The target is a polymerase nucleotidyl transferase domain-containing protein from Eubacteriales, possibly represented here by a single domain.

Target sequence: MPQTSNRVNEIVRQYLSALSQNGVPIQAAYLFGSQAKGTAGPYSDIDLIVISKAFKDMPQWRRWEILGDALAEVMEPIEVRGYTPEEIDQAQKQRAGFLYEILSGPETVEYRL

The binder is an antibody Fv, numbered sequentially along each chain.

Starting design: VH: QVQLQESGAEVMKPGASVKISCKATGYTLTYRAFEWMKQRPGGGLEYIGEIFPELDRTYYNEKFKGKATFTADTSSNTAYMQLSSLTSEDSAVYYCARTERGETYWGQGTTLTVSS VL: DIELTQSPATLSVTPGDSVSLSCRASQSVEGFLHWYQQKSHEPPRLLIKYASRLASGIPSRFSGSGSGTDFTLSINSVETEDFGMYFCGQKYDYTITFGGGTKLEIK

Co-folded model of the target and the binder:
């Protein structure tokens, strides 16, 4: 069972809204790590993955810049990474690695817009 | 709220090297790139590349590989671009830029004149 | 590299006119197209980010639209301070590229 607080859910949705306003269509997002497991301390980061087709053929540092620009609209420390739907499909096919473990994690929280 | 201060104008001879600095001051964030651009007289902007000082990562536009070399000093929040083997085609205004909180800040520009 | 083609090269207008500037990309840059203003003897400054969002401190008479390959910057009721060069630039690809610019000048 997810143990994410209402505060964290509000912050995540506010962030995703800001990102969408910058023209990033969001296919899905995933909250993972201590916030998703209910083990977060008072200084724990919010760990987030964003899935967008807009990242297609985009180098990782451009994705970092775009994701970071939206953080200016949220007053909380979010550690965010961006992937394409194709990269997610490839991770599921490989059944190994960071993305696969997050996507298959029983405590991972999914956001759809 | 963020300012980028570049080093002053340079007049150089062909074959020499020059090092241009860009110091960021004000309310700056970490993990941001210093981008470098070239603008020839009457011309458009040309991206040279960028450095992420905290990540020790550089990217160079293929056209400038071997011409430009980036370094940085994180303690002084200063980026450097060295241009080598100068020719008259290197005469231009050189800008650094930095995007923070969705806003892009530009240095005042460094005019380089290479005269034979 | 992704080429950006701006048109027209020059617009001559009277203050109060409304104008539109075009930027066309050689391939899709999605919404990651930005507009910059550069006045004589000054560095560029960010005007519009992400095709349609105003940068901080930019008057609401400026607006941007488009996505993919076709982008427009509009100025409603040009003011004397608006004369200068306008560049589009894309931050989608590994190599950032800029359009050749549109000069907005007084008639």
């Amino acid at each position: 069972m997810p143990q994410t607080s209402n505060r964290v859910n509000e912050i995540v949705r506010q962030y995703l809204s800001a990102l969408s306003q910058n023209g990033v269509p969001i296919q899905a997002a995933y909250l993972f790590g201590s916030q998703a497991k209910g083990t977060a301390g008072p200084y724990s980061d919010i760990d987030l993955i964003v899935i967008s087709k807009a990242f297609k053929d985009m180098p990782q540092w451009r994705r970092w810049e775009i994701l970071g620009d939206a953080l200016a609209e949220v007053m909380e420390p979010i550690e965010v990474r961006g992937y394409t739907p194709e990269e997610i499909d490839q991770a599921q096919k490989q059944r190994a690695g960071f993305l696969y473990e997050i996507l298959s994690g029983p405590e991972t929280v999914e956001y759809r817009l | 709220q963020v300012q980028l201060q570049e080093s002053g104008a340079e007049v150089m001879k062909p074959g020499a090297s020059v090092k241009i600095s860009c110091k960021a001051t004000g309310y700056t964030l970490t993990y941001r790139a210093f981008e470098w651009m070239k603008q020839r007289p009457g011309g458009g902007l040309e991206y040279i590349g960028e450095i992420f000082p905290e990540l020790d990562r550089t990217y160079y536009n293929e056209k400038f590989k071997g011409k430009a070399t980036f370094t940085a000093d994180t303690s002084s929040n200063t980026a450097y671009m060295q241009l080598s083997s100068l020719t008259s085609e290197d005469s231009a205004v050189y800008y650094c830029a930095r995007t923070e909180r969705g806003e892009t800040y530009w240095g005042q520009g460094t005019t380089l004149t290479v005269s034979s | 590299d992704i080429e950006l083609t701006q048109s027209p090269a020059t617009l001559s207008v009277t203050p109060g006119d409304s104008v539109s500037l075009s930027c066309r990309a050689s391939q899709s840059v999605e919404g990651f197209l930005h507009w910059y203003q550069q006045k004589s003897h000054e560095p560029p400054r960010l005007l519009i980010k992400y095709a349609s969002r105003l940068a901080s401190g930019i008057p609401s008479r400026f607006s941007g639209s488009g996505s993919g390959t076709d982008f427009t910057l509009s100025i409603n009721s040009v003011e004397t301070e608006d004369f200068g060069m306008y560049f589009c630039g894309q931050k989608y690809d590994y190599t950032i590229t800029f359009g050749g610019g549109t000069k907005l000048e007084i008639k």

The site is mostly helical, spanning target residues W61 to E73, the preceding stretch from A54 to P59, and a patch around N22. All structures and outcomes here are computed rather than measured, so every effect on binding is a prediction.

## Trial 1: Across the heavy-chain loops

The first trial combines heavy-chain Y31R+R57G+Y59K+G102K. Y31 grazes target W64, R57 has no steady contact, Y59 rests against target W61, and the G102 backbone hydrogen-bonds to target D69.

Predicted affinity is much lower, and the complex has no reliable pose. Lost packing or crowding at the glycine could be responsible, but the substitutions cannot be judged separately.

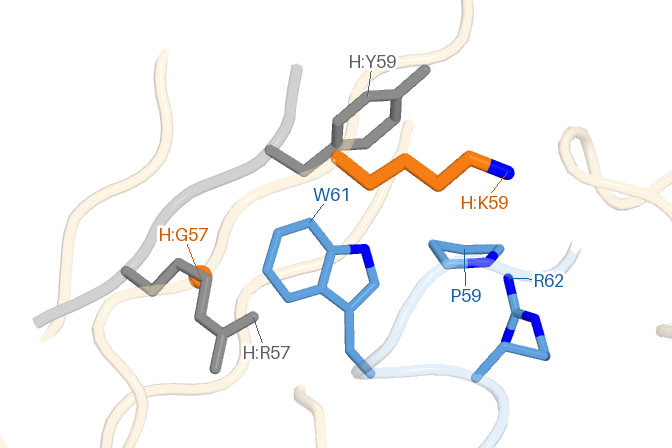
Heavy-chain Y59K and R57G near target P59, W61 and R62, with old side chains gray, new ones orange and target residues blue. Throughout, dashed lines are the polar contacts of just the one model drawn; a bond that most other predictions lack is treated as absent in the text.

## Trial 2: Light-chain 96

Light-chain I96P replaces a CDR-L3 isoleucine that packs against target R62.

The variant scores below the starting design, and its placement is uncertain. Proline may shorten the side chain's reach or distort the loop.

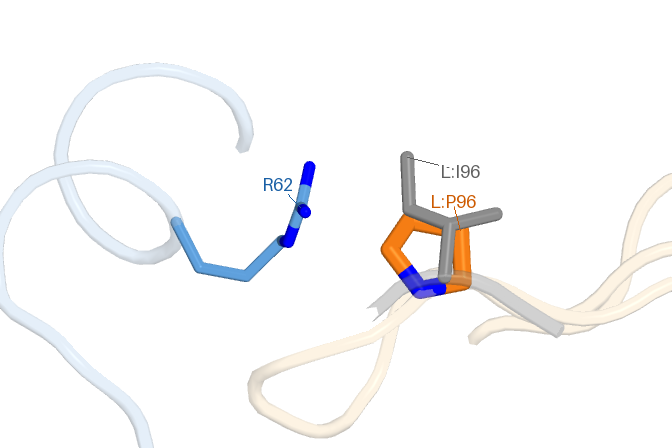
Light-chain I96P beside target R62.

## Trial 3: Heavy-chain 52

Heavy-chain F52M exchanges a CDR-H2 ring lying against target W61 for a flexible side chain.

Predicted affinity is about the same. Methionine packs against target W64 instead, while heavy-chain R57 takes up contact with W61, so gains and losses may cancel. The starting design is retained.

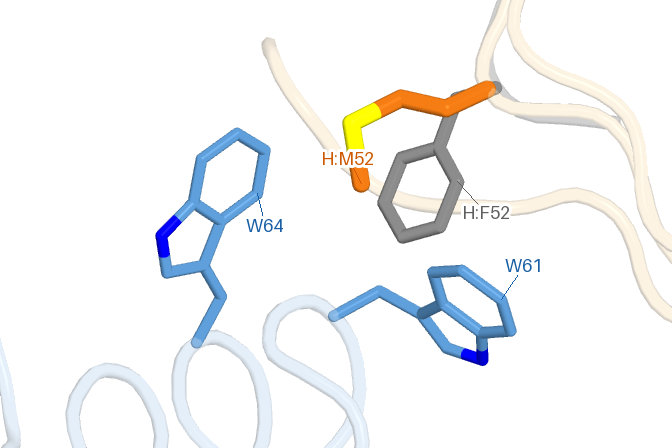
Heavy-chain F52M with target W61 and W64.

## Trial 4: Around target D69

Heavy-chain R32K and light-chain Y50H alter two partners of target D69. R32 forms a salt bridge with it, while Y50 hydrogen-bonds to it and packs against target N22, I66 and D69.

The modelled interface deteriorates sharply, leaving no dependable pose. Both replacements are shorter and may fail to reach D69, though either could dominate.

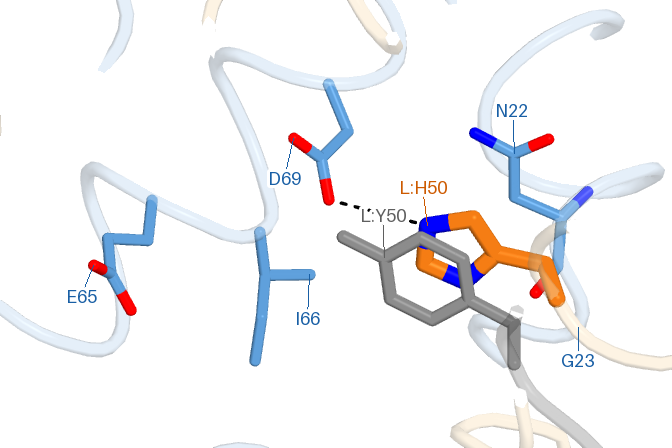
Light-chain Y50H near target N22, I66 and D69.

## Trial 5: Two salt bridges

Heavy-chain E50L accompanies light-chain R53I. E50 pairs with target R62, while R53 pairs with target E73 and both packs against and hydrogen-bonds to target N22.

This variant is expected to be a far weaker binder and cannot be placed with confidence. Hydrocarbon side chains can form neither salt bridge, a plausible joint cause.

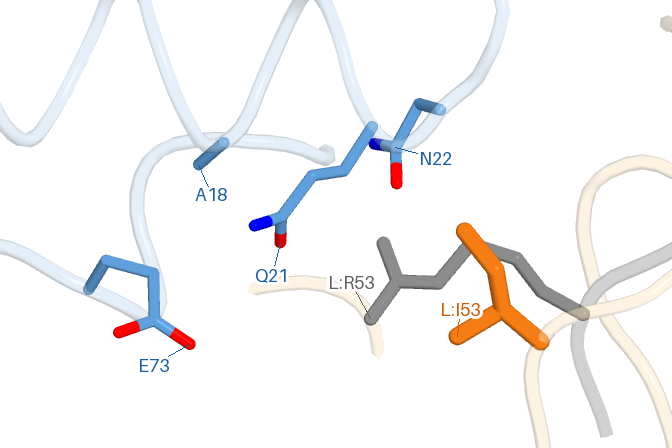
Light-chain R53I near target Q21, N22 and E73.

## Trial 6: Heavy-chain 50

Heavy-chain E50D keeps the negative charge facing target R62 but removes one methylene group.

It scores far below the starting design, with no reliable pose. Charge alone appears insufficient: the salt bridge probably needs glutamate's reach.

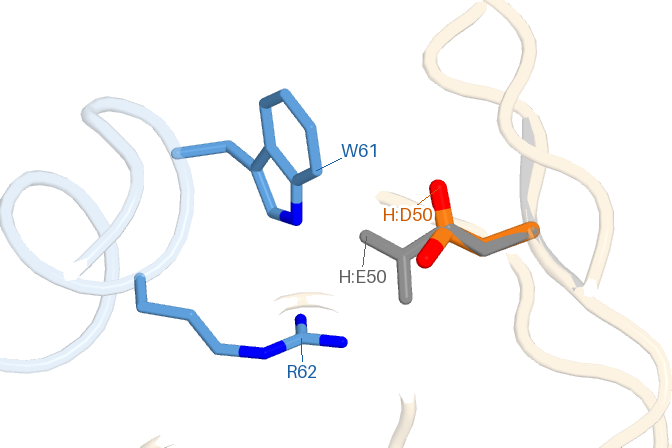
Heavy-chain E50D overlaid on the earlier design's pose, with target W61 and R62.

## Trial 7: Heavy-chain 57

Heavy-chain R57L replaces a CDR-H2 arginine that has no steady contact with the target.

Predicted affinity is higher, and this becomes the best design so far. Leucine packs against target W61, probably covering the indole ring more consistently than a mobile, charged arginine does.

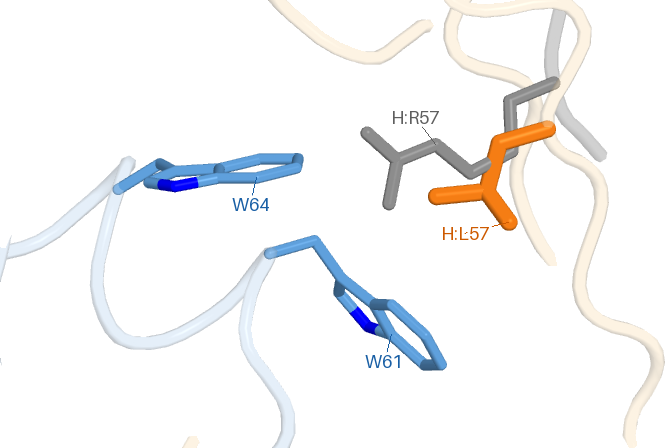
Heavy-chain R57L with target W61 and W64.

## Trial 8: A hydroxyl and a methylene

Heavy-chain F52Y is paired with light-chain D93E. F52 packs against target W61, and D93 hydrogen-bonds through its backbone to target R62.

The pair scores level with the best design so far and is not kept. Y52 retains the packing and adds a hydrogen bond to the W61 backbone, while E93 preserves the bond to R62. The new bond may merely repay the cost of taking a hydroxyl out of water.

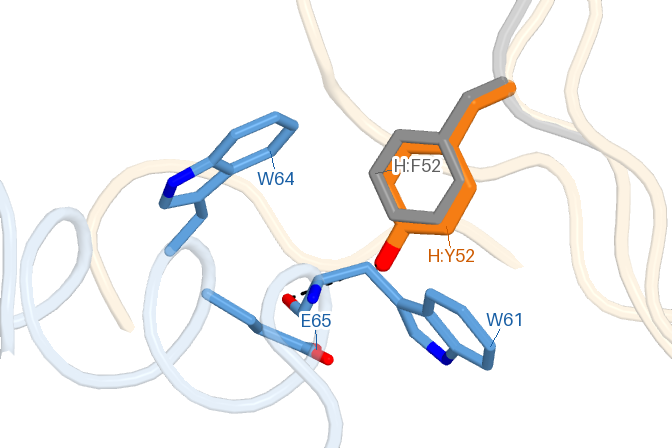
Heavy-chain F52Y with target W61, W64 and E65.

## Trial 9: Heavy-chain 101

Heavy-chain R101Y changes a CDR-H3 residue that only brushes target D69 and A72 in the best design so far.

The modelled interface improves, and Y101 is carried forward alongside L57. Tyrosine packs against target L71 and A72, a nonpolar patch that likely suits a broad ring better than a charged group.

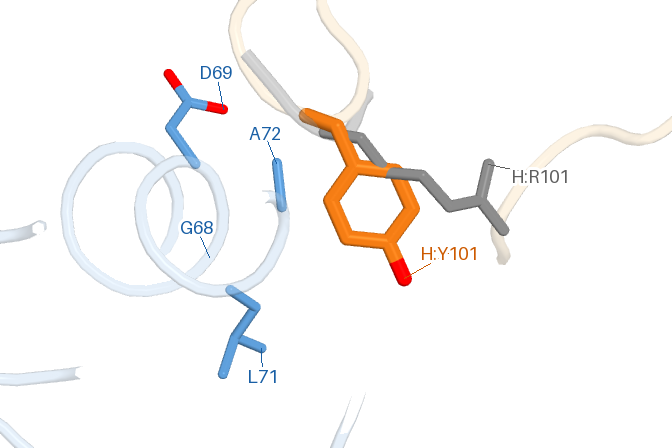
Heavy-chain R101Y near target D69, L71 and A72.

## Trial 10: CDR-H2, CDR-L1 and CDR-L2

Heavy-chain L55F+Y59T joins light-chain F32W+Y50N. L55 and Y59 pack against target W64 and W61, respectively. F32 nestles among target V24, A54, M58 and I66, and Y50 engages target N22, I66 and D69.

Predicted affinity falls far below that of the best design so far, and the pose is uncertain. Tryptophan may overfill the space around F32, or asparagine may leave a gap, but neither effect is isolated.

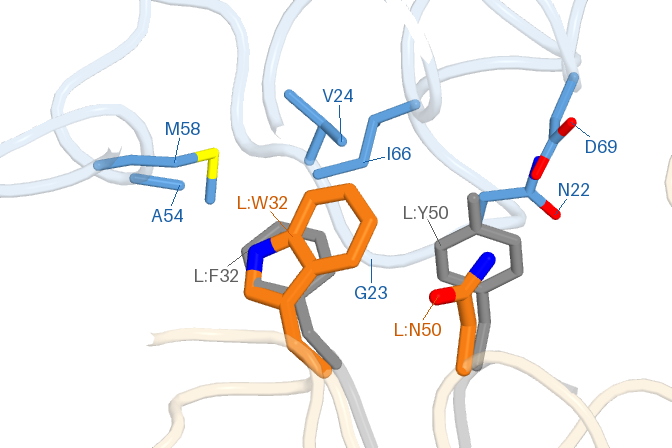
Light-chain F32W+Y50N overlaid on the earlier design's pose, near target V24, M58, I66 and D69.

## Trial 11: CDR-H2 and CDR-L3

Heavy-chain L55F+Y59F is combined with light-chain K91G+I96T. L55 and Y59 contact the two target tryptophans, K91 forms a salt bridge with target E65, and I96 lies against target R62.

A much weaker binder is expected, and no convincing pose emerges. Removing lysine may leave E65 uncompensated near the like-charged heavy-chain E35, although the other substitutions could contribute.

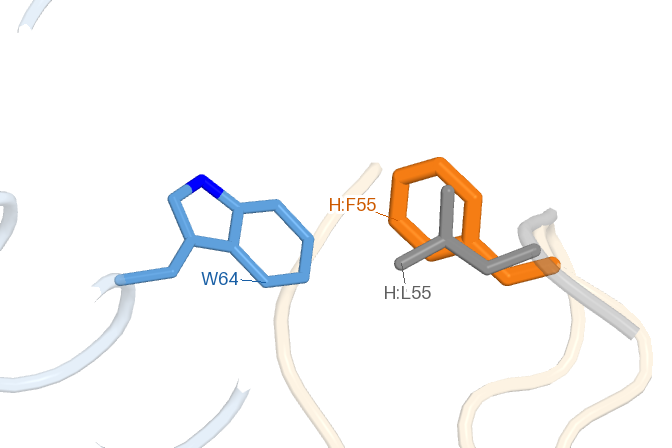
Heavy-chain L55F beside target W64.

## Trial 12: The CDR-L3 tyrosines

Heavy-chain L55H accompanies light-chain Y92P+Y94V+I96L. L55 touches target W64, and I96 touches target R62. Y92 packs against target M58 and hydrogen-bonds to the target K56 backbone. Y94 covers target P59 and W61, and its backbone bonds to R62.

The variant scores far below the best design so far and lacks a trustworthy pose. Losing two rings while introducing proline may disrupt the loop that holds R62, but no single cause is established.

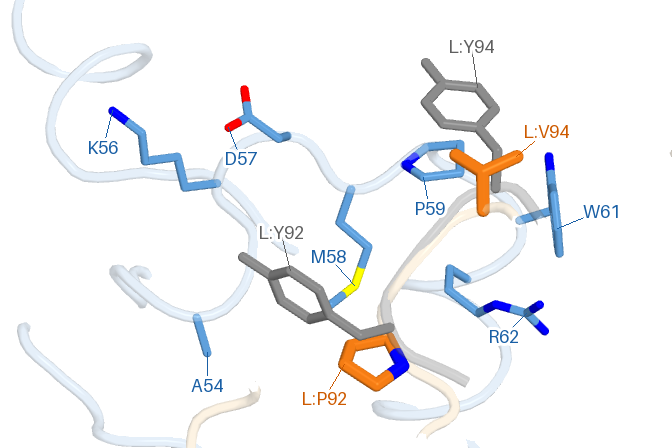
Light-chain Y92P+Y94V near target K56, M58, P59, W61 and R62.

## Trial 13: Light-chain 50

Light-chain Y50K replaces the tyrosine that packs against target N22, I66 and D69 and hydrogen-bonds to D69.

Predicted affinity is much lower, with no reliable pose. Lysine could in principle pair with D69, but probably cannot replace the ring's combined packing and hydrogen bonding. This reading also fits the earlier histidine and asparagine variants.

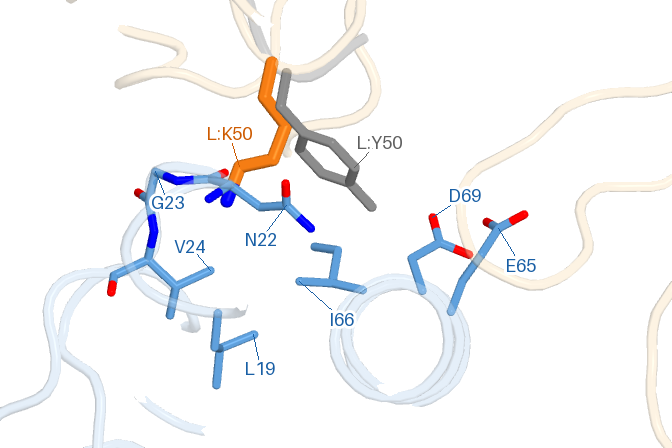
Light-chain Y50K overlaid on the earlier design's pose, near target N22, I66 and D69.

## Trial 14: Heavy-chain 52 and 55

Heavy-chain F52W+L55V enlarges the residue against target W61 and shrinks the one against target W64.

The pair scores above the best design so far, and both substitutions are kept. W52 spans both target tryptophans, V55 still touches W64, and heavy-chain framework Y47 gains a hydrogen bond to target R62. Valine may make room for the larger ring, though the credit belongs to the pair.

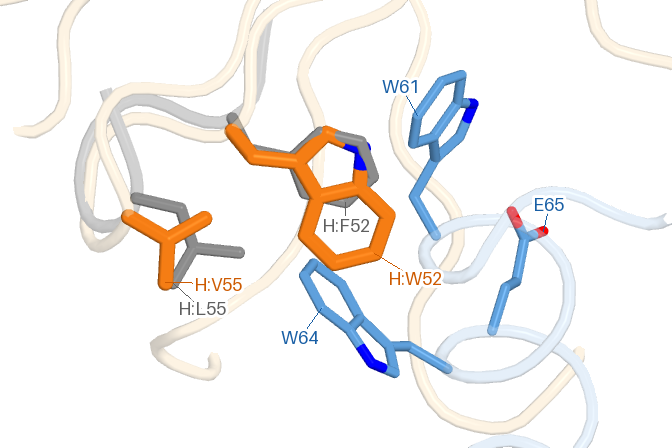
Heavy-chain F52W+L55V with target W61, W64 and E65.

## Trial 15: Heavy-chain 58 and light-chain 93

Heavy-chain T58I changes a residue with no steady target contact, and light-chain D93Y changes one whose backbone bonds to target R62.

Predicted affinity is essentially unchanged, so neither is adopted here. I58 makes no steady contact either. Y93 keeps the backbone bond and packs against target D57, while light-chain Y92 gains packing with D57 and a hydrogen bond to the target A54 backbone. The extra contacts do not explain the level result.

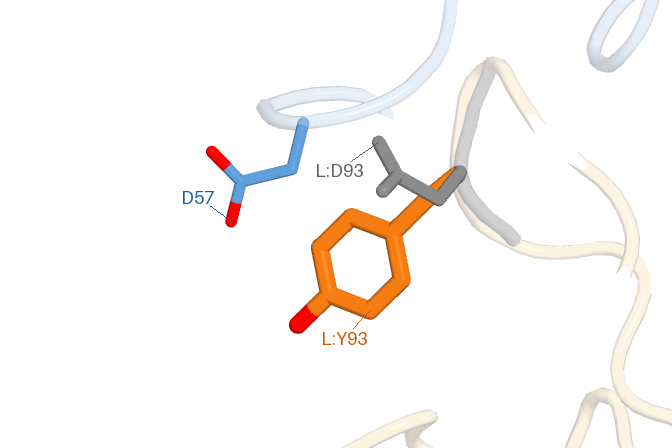
Light-chain D93Y beside target D57.

## Trial 16: Neighbouring pairs

Heavy-chain T58I+Y59V is combined with light-chain Y92I+D93Y. T58 has no steady contact, Y59 packs against target W61, Y92 engages target M58 and the K56 backbone, and D93 bonds through its backbone to target R62.

This variant is expected to be a stronger binder than the best design so far, and all four substitutions are kept. V59 still touches W61, and I58 remains without steady contact. I92 only grazes target M58, P59 and R62, while Y93 packs against target D57 and M58 and retains its backbone bond. Comparison with trial 15 points to Y59V, Y92I or both, at least in this combination. The smaller I92 may let Y93 settle onto M58.

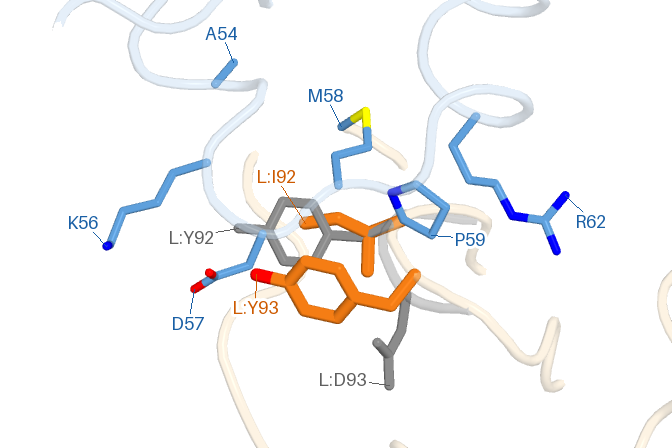
Light-chain Y92I+D93Y near target K56, D57, M58, P59 and R62.

## What the predictions favor

The best design overall carries heavy-chain F52W+L55V+R57L+T58I+Y59V+R101Y and light-chain Y92I+D93Y. It scores far above the starting design, and its interface is modelled with confidence.

Final design: VH: QVQLQESGAEVMKPGASVKISCKATGYTLTYRAFEWMKQRPGGGLEYIGEIWPEVDLIVYNEKFKGKATFTADTSSNTAYMQLSSLTSEDSAVYYCARTEYGETYWGQGTTLTVSS VL: DIELTQSPATLSVTPGDSVSLSCRASQSVEGFLHWYQQKSHEPPRLLIKYASRLASGIPSRFSGSGSGTDFTLSINSVETEDFGMYFCGQKIYYTITFGGGTKLEIK

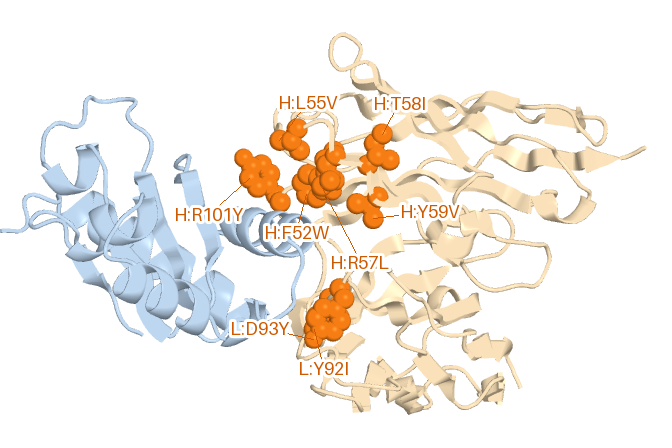
The final complex, with the target pale blue, the binder pale orange and side chains that differ from the start as orange spheres.

The predictions favor nonpolar cover for target W61 and W64, supplied by tryptophan at heavy-chain 52 and aliphatic residues at 55, 57 and 59. Aromatic rings suit heavy-chain 101 against target L71 and A72, light-chain 32 among target V24, A54, M58 and I66, and light-chain 93 against target D57 and M58.

The polar core is best preserved. Target R62 is held by glutamate at heavy-chain 50, heavy-chain Y47, the backbone of light-chain 93 and 94, and light-chain I96. Target D69 pairs with light-chain Y50 and the heavy-chain G102 backbone. Light-chain K91 and R53 balance target E65 and E73, though neither is tested alone.

The clearest things to avoid are shortening heavy-chain E50, replacing light-chain Y50 with lysine and placing proline at light-chain 96. The modelled gains come with better nonpolar packing around an intact polar core, whereas extra hydrogen bonds do not by themselves ensure higher predicted affinity.